# Substitutions in a minibinder against a Mucoromycota phosphatidylethanolamine-binding protein

Target sequence: MPLVTSDQAIESALRSDGIIPDIIDSIHQTTLLDVSFGDGKDVTLGNTLAVSETQHTPRVTFMSENPSDKYTLIMTDPDAPSRNEPRMREYRHWIVTNLSGSSPTEFAPSNLSQGTELTSYMGPAPPRGTGPHRYVFLLYKQSHGTNVDTLQQSLSSDRPGFRAKQFSSHGQLELVGANYFFAENK

Starting binder sequence: SDEDEEEIEELRKEIRELYDEIMEVFSELNDSDLSDEELEKNMAYLRFLMRRHRQKMRELERKLERMQ

Computed backbone of the complex, before any changes:
Amino acid sequence: MPLVTSDQAIESALRSDGIIPDIIDSIHQTTLLDVSFGDGKDVTLGNTLAVSETQHTPRVTFMSENPSDKYTLIMTDPDAPSRNEPRMREYRHWIVTNLSGSSPTEFAPSNLSQGTELTSYMGPAPPRGTGPHRYVFLLYKQSHGTNVDTLQQSLSSDRPGFRAKQFSSHGQLELVGANYFFAENK
Amino acid sequence: SDEDEEEIEELRKEIRELYDEIMEVFSELNDSDLSDEELEKNMAYLRFLMRRHRQKMRELERKLERMQ
């Protein structure tokens, strides 16, 4: 370990809640991934939200300096059916490609309907009594070599068994932002 | 109206200032050799800035909706 830590602030949060290494190995954050399910229901790096509050697609905002850049957003749960015995890790909840970010002068939310949805939004549905589940948003910058049809074909028909790291590597996707919350069905 | 446009521009400026500070905090923590306690304090500050930024974003969103 370098005597002066080189970890980004976001990596410290992700590591403390085990997202590194459970889902990703590292992140070089270059944009803030702002996710909100409504007034008072914002995602802020490991807060708890109610299952009932998160059943609709959230508002997603992030900055993009180059308007031609396209992005892929993933929502995934590594704790299916539980964090202690995650036999179905990861459960993919949402994948949208070809998203645009906001210009640095407008701070406008991403127009999710203009993206290409590879996996439709499924809100958190943690089984009763399985404890808190991590619901993790990952934002990737697409490269010029990213082929959405190939990415779609790489996905199984079922949501369990997803591996965000393998998916992003296959698509030459660069991780640029992350955010997450906990939800539990007691 | 002209007053609404001025308010929106001021909000955008405030949001940009918060955004820039958040990105500075991300950068500063990478170069530090901090104890667990110091990291916790810095992460709490980061989360505070993120919440403040979200509040201002919500205010902007409401004003833009009124102009529709």
């Amino acid at each position: 370990m370098p005597l002066v830590t080189s970890d980004q602030a976001i990596e410290s949060a992700l590591r403390s809640d085990g997202i590194i290494p459970d889902i990703i190995d590292s992140i070089h954050q270059t944009t803030l991934l702002d996710v909100s399910f409504g007034d008072g229901k914002d995602v802020t790096l490991g807060n708890t939200l109610a299952v009932s509050e998160t059943q609709h697609t959230p508002r997603v905002t992030f900055m993009s300096e180059n308007p031609s850049d396209k992005y892929t957003l993933i929502m995934t749960d590594p704790d299916a059916p539980s964090r202690n015995e995650p036999r179905m890790r990861e459960y993919r909840h949402w994948i949208v490609t070809n998203l645009s970010g906001s210009s640095p002068t407008e701070f406008a939310p991403s127009n999710l309907s203009q993206g290409t949805e590879l996996t439709s939004y499924m809100g958190p549905a943690p089984p009763r009594g399985t404890g808190p589940h991590r619901y993790v948003f990952l934002l990737y910058k697409q490269s010029h070599g990213t082929n959405v049809d190939t990415l779609q074909q790489s996905l199984s028909s079922d949501r369990p068994g997803f591996r965000a790291k393998q998916f992003s590597s296959h698509g030459q996707l660069e991780l640029v932002g992350a955010n997450y919350f906990f939800a539990e069905n007691k | 109206s002209d007053e609404d446009e001025e308010e929106i521009e001021e909000l955008r400026k405030e949001i940009r200032e918060l955004y820039d500070e958040i990105m500075e905090v991300f950068s500063e923590l990478n170069d530090s050799d901090l104890s667990d306690e110091e990291l916790e304090k810095n992460m709490a500050y980061l989360r505070f800035l993120m919440r403040r930024h979200r509040q201002k974003m919500r205010e902007l969103e409401r004003k833009l909706e009124r102009m529709q």

Our target was a phosphatidylethanolamine-binding protein from Mucoromycota, and our 68-residue binder lay against it as two helices. The site combined a hydrophobic patch around target Leu32 and Phe107, a charged region containing Asp34, Asp39, Asp42 and Arg59, and a stretch near the target's N-terminus. All structures and binding changes here were computed, not measured.

1. We began with Arg54→Ser, in the second helix, where the arginine had formed a salt bridge with target Asp34 and touched Ser36 and Asp42. Taken alone, this mutant was predicted to bind more tightly than the start, and it became the running best. Ser54 hydrogen-bonded to target Asp34, as binder His53 now did too. The smaller side chain probably let the helix settle closer.

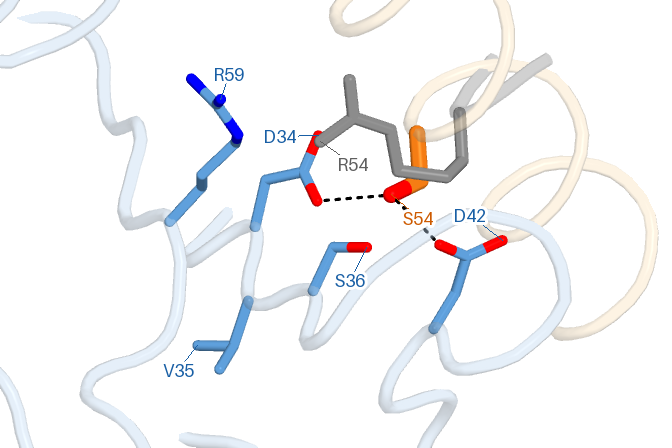
Arg54→Ser beside target Asp34, Asp42 and Arg59, with the old side chain gray, the new one orange and target residues blue. Only one of the repeated predictions is pictured each time, with dashes for its possible hydrogen bonds; some don't hold up in repeat predictions, and the text doesn't count them.

2. Next came Ser54→Ala/Leu60→Trp. The serine had bonded to target Asp34, while the leucine, farther along the helix, had rested on target Phe107. Computed affinity fell far below that of the running best. Ala54 only grazed the target, and Trp60 found no stable partner. Either the missing hydroxyl or the bulky ring could have been responsible.

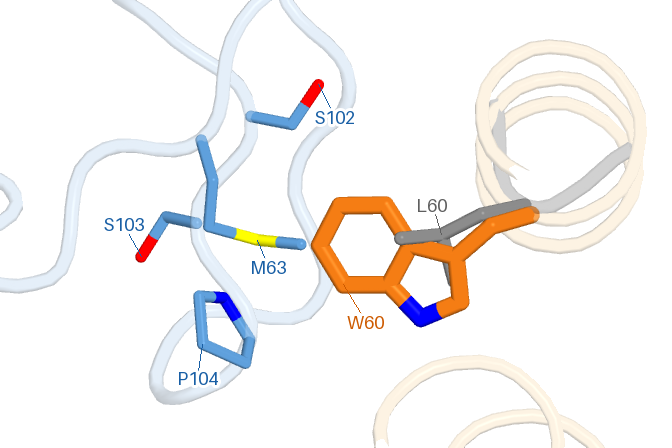
Leu60→Trp near target Met63 and Pro104, with the old binder overlaid on the new pose.

3. Met23→Val changed a first-helix residue that had lain across target Thr30, Thr31 and Leu32. Grafting it onto the running best greatly loosened the modelled grip. Valine touched target Val4 instead, suggesting that a short, branched side chain could not reach the original loop.

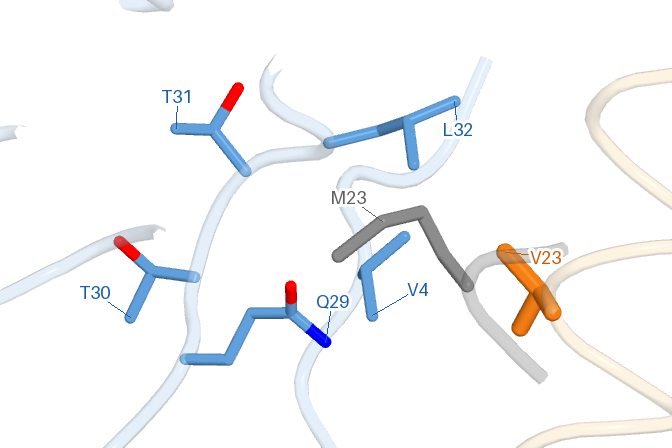
Met23→Val with target Val4, Thr30, Thr31 and Leu32.

4. In Ile15→Leu/Ser32→Pro/Glu61→Val, the isoleucine had touched target Phe107, the loop serine had lacked a steady partner, and the glutamate had paired with target Arg59 and touched Pro109. Predicted recognition improved, and all three substitutions were carried forward. Leu15 stayed on target Phe107, Pro32 met target Val4, and Val61 kept target Pro109 without the salt bridge. A stiffer loop or a more hydrophobic contact may have helped, but the effects were not separated.

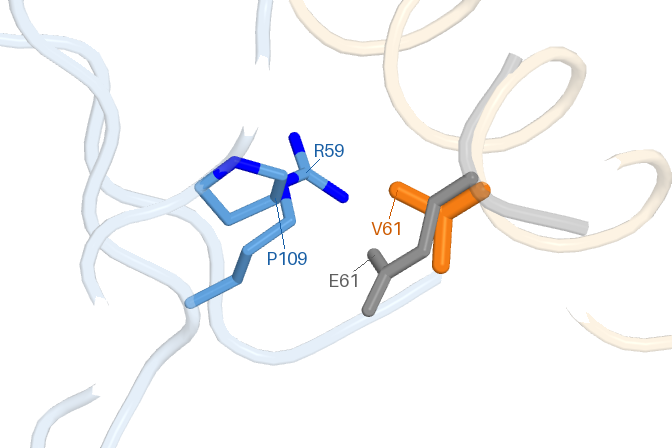
Glu61→Val beside target Arg59 and Pro109.

5. Ser54→Lys/Val61→Ile replaced the serine bonded to target Asp34 and the valine against target Pro109. This mutant was expected to bind far less tightly than the running best. It could not be placed reliably on the target, leaving no contacts to interpret. Crowding by lysine would fit the earlier preference for serine over arginine, though isoleucine may have contributed.

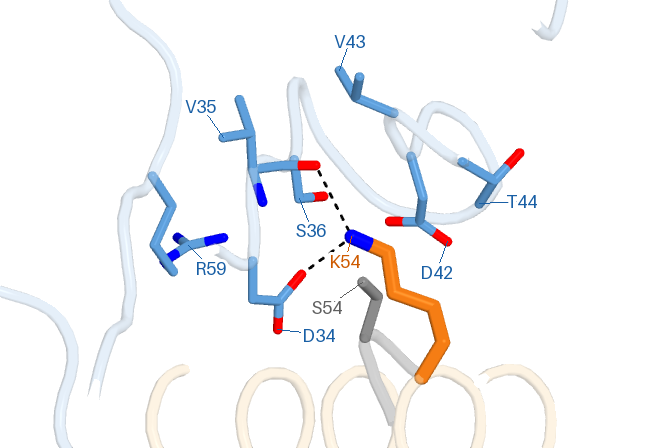
Ser54→Lys with target Asp34, Asp42 and Arg59.

6. Met57→Leu altered a second-helix residue nestled against target Thr61, Phe107 and Pro109. Computed affinity roughly matched that of the running best, which stayed in place. Leucine kept the first two partners and exchanged Pro109 for target Asp34 and Arg59, apparently an even trade.

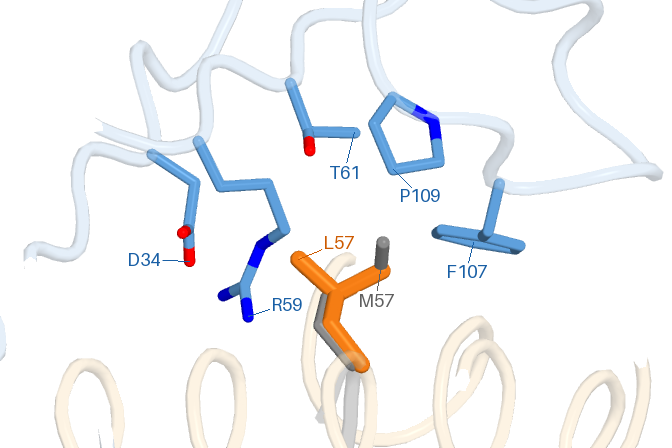
Met57→Leu among target Asp34, Arg59, Thr61, Phe107 and Pro109.

7. Asp36→Glu lengthened an acidic side chain at the start of the second helix that had made no lasting target contact. Adding it left the predicted grip about the same, and it was not kept. Glutamate found no partner either, which probably explained the indifference.

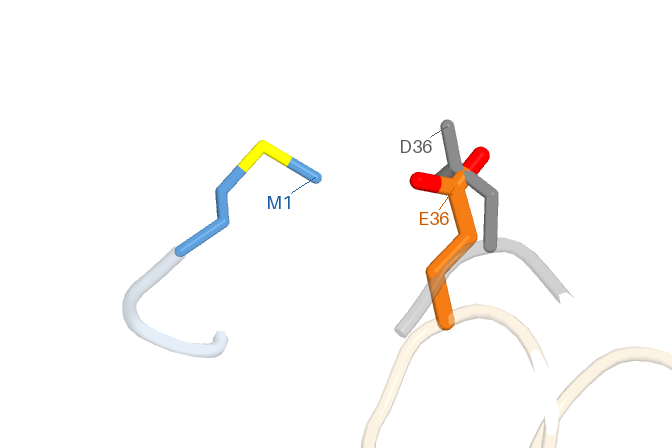
Asp36→Glu with target Met1.

8. In Leu39→His/Met43→Phe, early in the second helix, the leucine had brushed target Ser12 and the methionine had leaned on target Ala13 and Leu45. Modelled recognition was about equal to that of the running best, so neither substitution stayed. His39 had no steady partner, while Phe43 lay against target Ser12 and Ala13. This edge seemed to accept a ring without rewarding it.

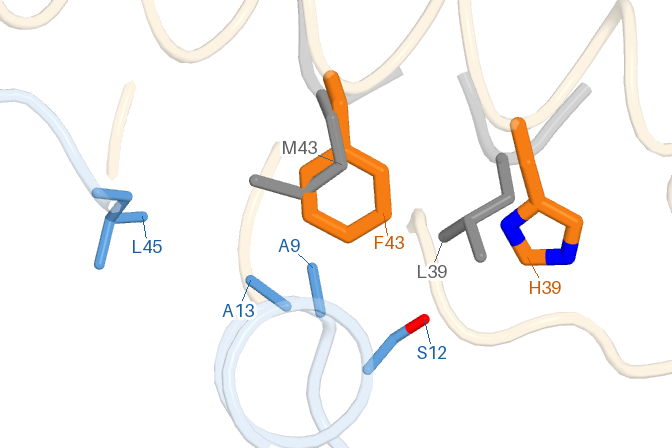
Leu39→His/Met43→Phe near target Ser12, Ala13 and Leu45.

9. Then came Arg16→Ala/Phe26→Met/Asp36→Glu. In the first helix, the arginine had bonded to the backbone of target Pro104 and touched Phe107, and the phenylalanine had sat among target Ile10, Gln29, Leu32 and Leu45. The aspartate had been free. The mutant was predicted to bind about as tightly as the running best and was set aside. Ala16 still touched target Phe107, while Met26 kept target Gln29 and made backbone hydrogen bonds with Ser6 and Asp7, perhaps offsetting the losses.

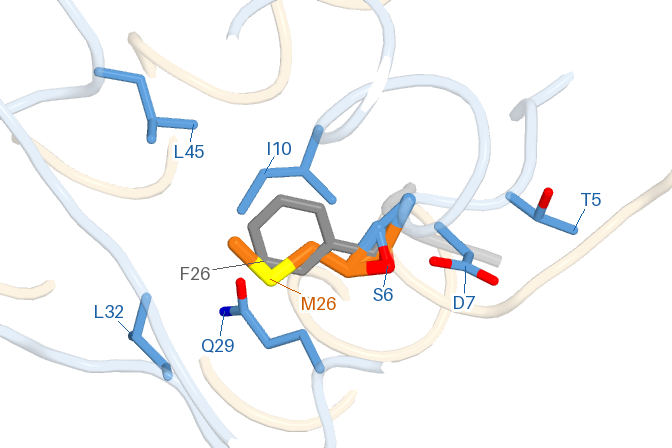
Phe26→Met with target Ser6, Asp7, Ile10, Gln29 and Leu32.

10. Arg16→Ala/Val25→Thr/Ser27→Ala removed the same arginine, along with a valine that had no stable contact and a serine that had skimmed target Val4 and Ser6. Computed affinity was about level, and the running best stood. Ala16 again met target Phe107, while Thr25 and Ala27 made little or no contact. The arginine's hydrogen bond appeared dispensable.

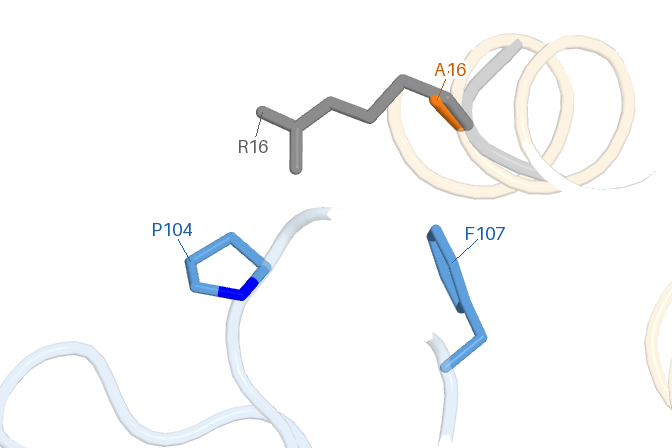
Arg16→Ala beside target Pro104 and Phe107.

11. In Met23→Arg/Asp31→Asn/His53→Asn, the methionine had touched target Thr31 and Leu32, the loop aspartate had been free, and the histidine had covered target Leu32 and Asp34. Grafting these onto the running best loosened its predicted grip. Asn53 hydrogen-bonded to target Asp34 but left Leu32, and neither Arg23 nor Asn31 engaged steadily. Lost packing around target Leu32 was a plausible cause.

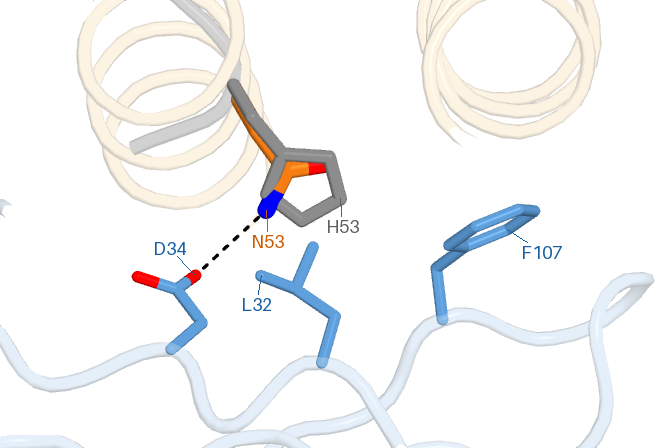
His53→Asn with target Leu32, Asp34 and Phe107.

12. Met23→Trp/His53→Phe revisited that methionine and histidine, which had both touched target Leu32, one from each helix. Predicted recognition improved, and this mutant became the running best. Trp23 spread across target Gln29, Thr30 and Thr31, while Phe53 kept target Leu32 and Asp34 and added Phe107. Broad aromatic surfaces probably covered the site better, although neither substitution was tested alone.

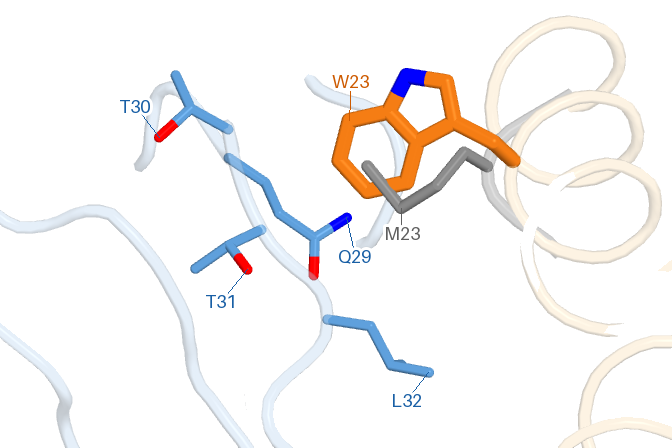
Met23→Trp beside target Gln29, Thr30, Thr31 and Leu32.

13. Ser35→Thr changed a binder loop residue with no regular target partner. By itself, it was expected to leave binding about as tight as in the running best, and it was not retained. Threonine also stayed unengaged, so its extra methyl group presumably had little to do.

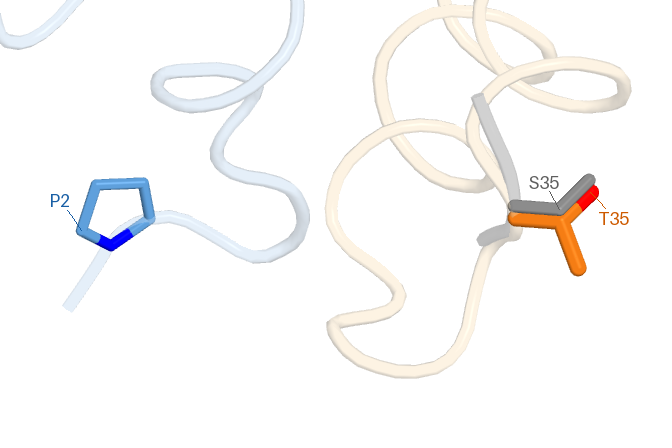
Ser35→Thr with target Pro2.

14. In Leu15→Phe/Leu34→Val/Met43→Leu, the first leucine had rested on target Phe107, the loop leucine had been free, and the methionine had only grazed target Ala13 and Leu45. Computed affinity dropped sharply relative to the running best. Phe15 still met target Phe107 and Leu43 met target Ala13, but binder Tyr19 lost target Leu32, and binder Phe26 lost target Ala9 and Ile10. The first helix may have been displaced, though no single substitution could be blamed.

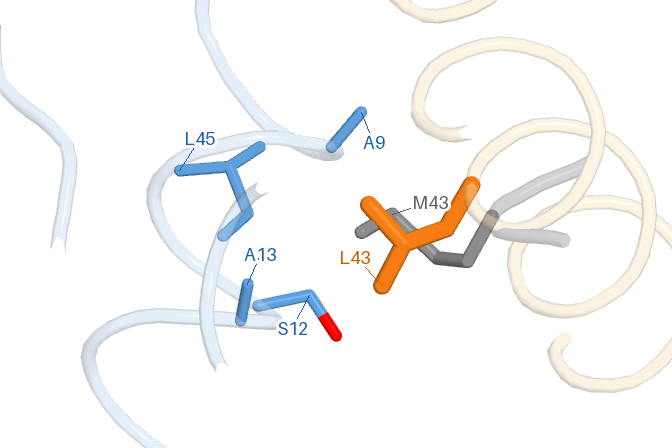
Met43→Leu near target Ala9, Ala13 and Leu45.

15. Asp36→Glu/Met57→Leu combined two familiar substitutions, at the free aspartate and at the methionine against target Thr61, Phe107 and Pro109. Adding them left the modelled grip essentially unchanged, and neither was kept. Glu36 remained free, while Leu57 swapped target Pro109 for Arg59, probably preserving the packing that mattered.

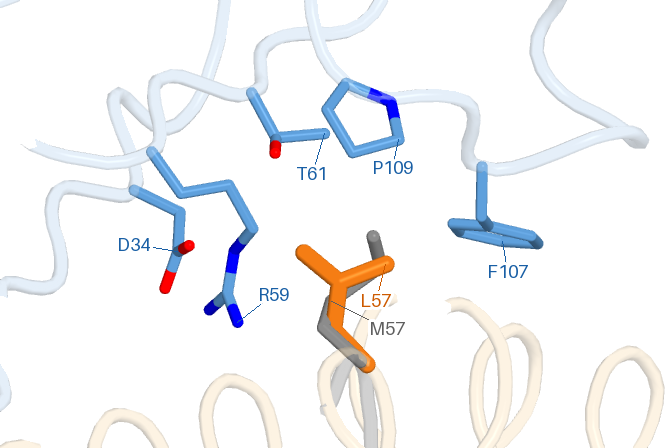
Met57→Leu with target Arg59, Thr61, Phe107 and Pro109.

16. In Asn30→Ser/Asp31→Asn/Asp36→Glu, the asparagine at the end of the first helix had touched target Gln8 and bonded to the backbone of Ala9. The aspartates had made little or no contact. Predicted recognition was on a par with that of the running best, which we retained. Ser30 and Asn31 made only glancing contacts and Glu36 no steady ones, suggesting that this peripheral hydrogen bond added little.

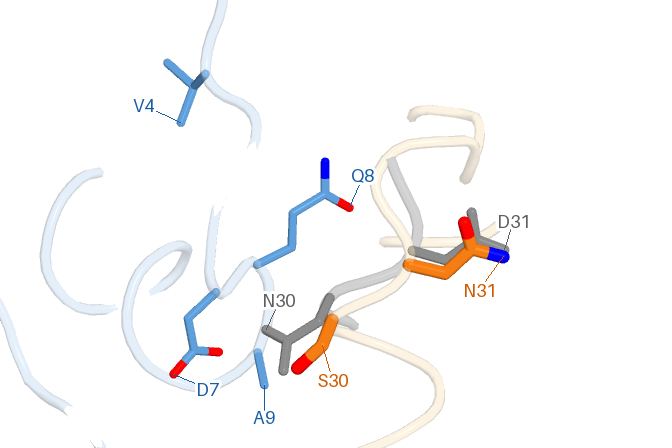
Asn30→Ser/Asp31→Asn near target Val4, Asp7, Gln8 and Ala9.

17. Met57→Leu returned on its own, again replacing the methionine on target Thr61, Phe107 and Pro109. The mutant was predicted to bind about as tightly as the running best, so methionine stayed. Leucine touched target Asp34, Arg59, Thr61 and Phe107, and either hydrophobic side chain seemed to fill the space adequately.

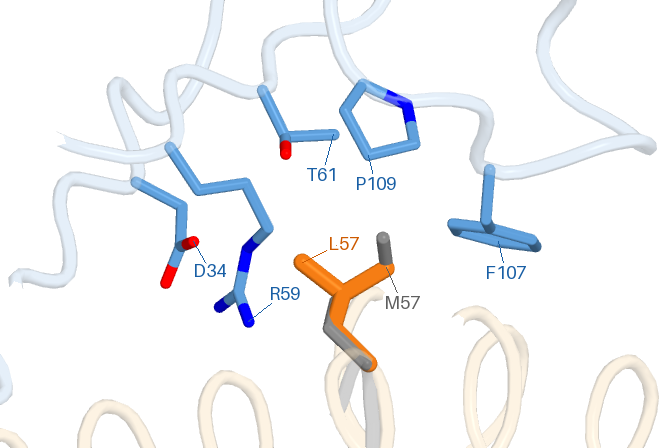
Met57→Leu beside target Asp34, Arg59, Thr61 and Phe107.

The best design overall was mutant 12, which carried Ile15→Leu/Met23→Trp/Ser32→Pro/His53→Phe/Arg54→Ser/Glu61→Val and was predicted to bind far better than the start.

Its sequence was: SDEDEEEIEELRKELRELYDEIWEVFSELNDPDLSDEELEKNMAYLRFLMRRFSQKMRELVRKLERMQ

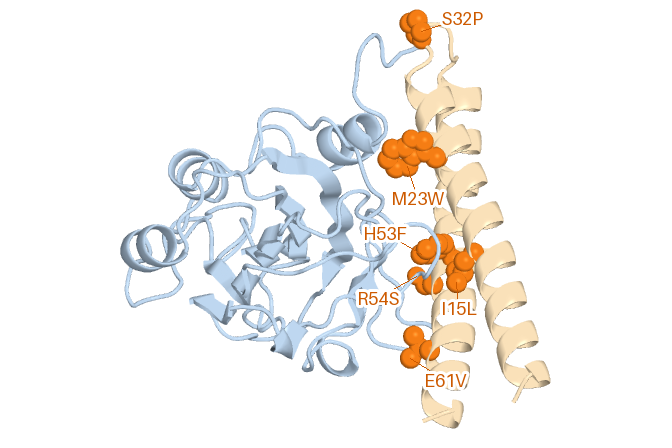
The whole final complex, with the target pale blue, the binder pale orange and side chains that differ from the start as orange spheres.

So what did this target want from a binder? The predictions favored hydrophobic cover over target Leu32 and Phe107, supplied by binder Leu15, Tyr19, Ile22, Phe26, Met50, Phe53 and Leu60, with methionine or leucine at 57. They favored the aromatic pair at binder positions 23 and 53, and Leu15, Pro32 and Val61 as a group. Opposite target Asp34 they preferred a small hydrogen-bonding serine at 54, the only gain traced to a single substitution. Binder Arg58 supplied salt bridges to target Asp39 and Asp42, and binder Arg47 bonded to the target backbone, though neither was varied.

The clearest thing to avoid was valine at binder position 23. With less certainty, because they came in combinations, the predictions also disfavored alanine or lysine at 54, large rings at 15 or 60, and polar replacements at 23 and 53. Conservative changes at binder positions 35 and 36, away from the interface, offered no predicted gain.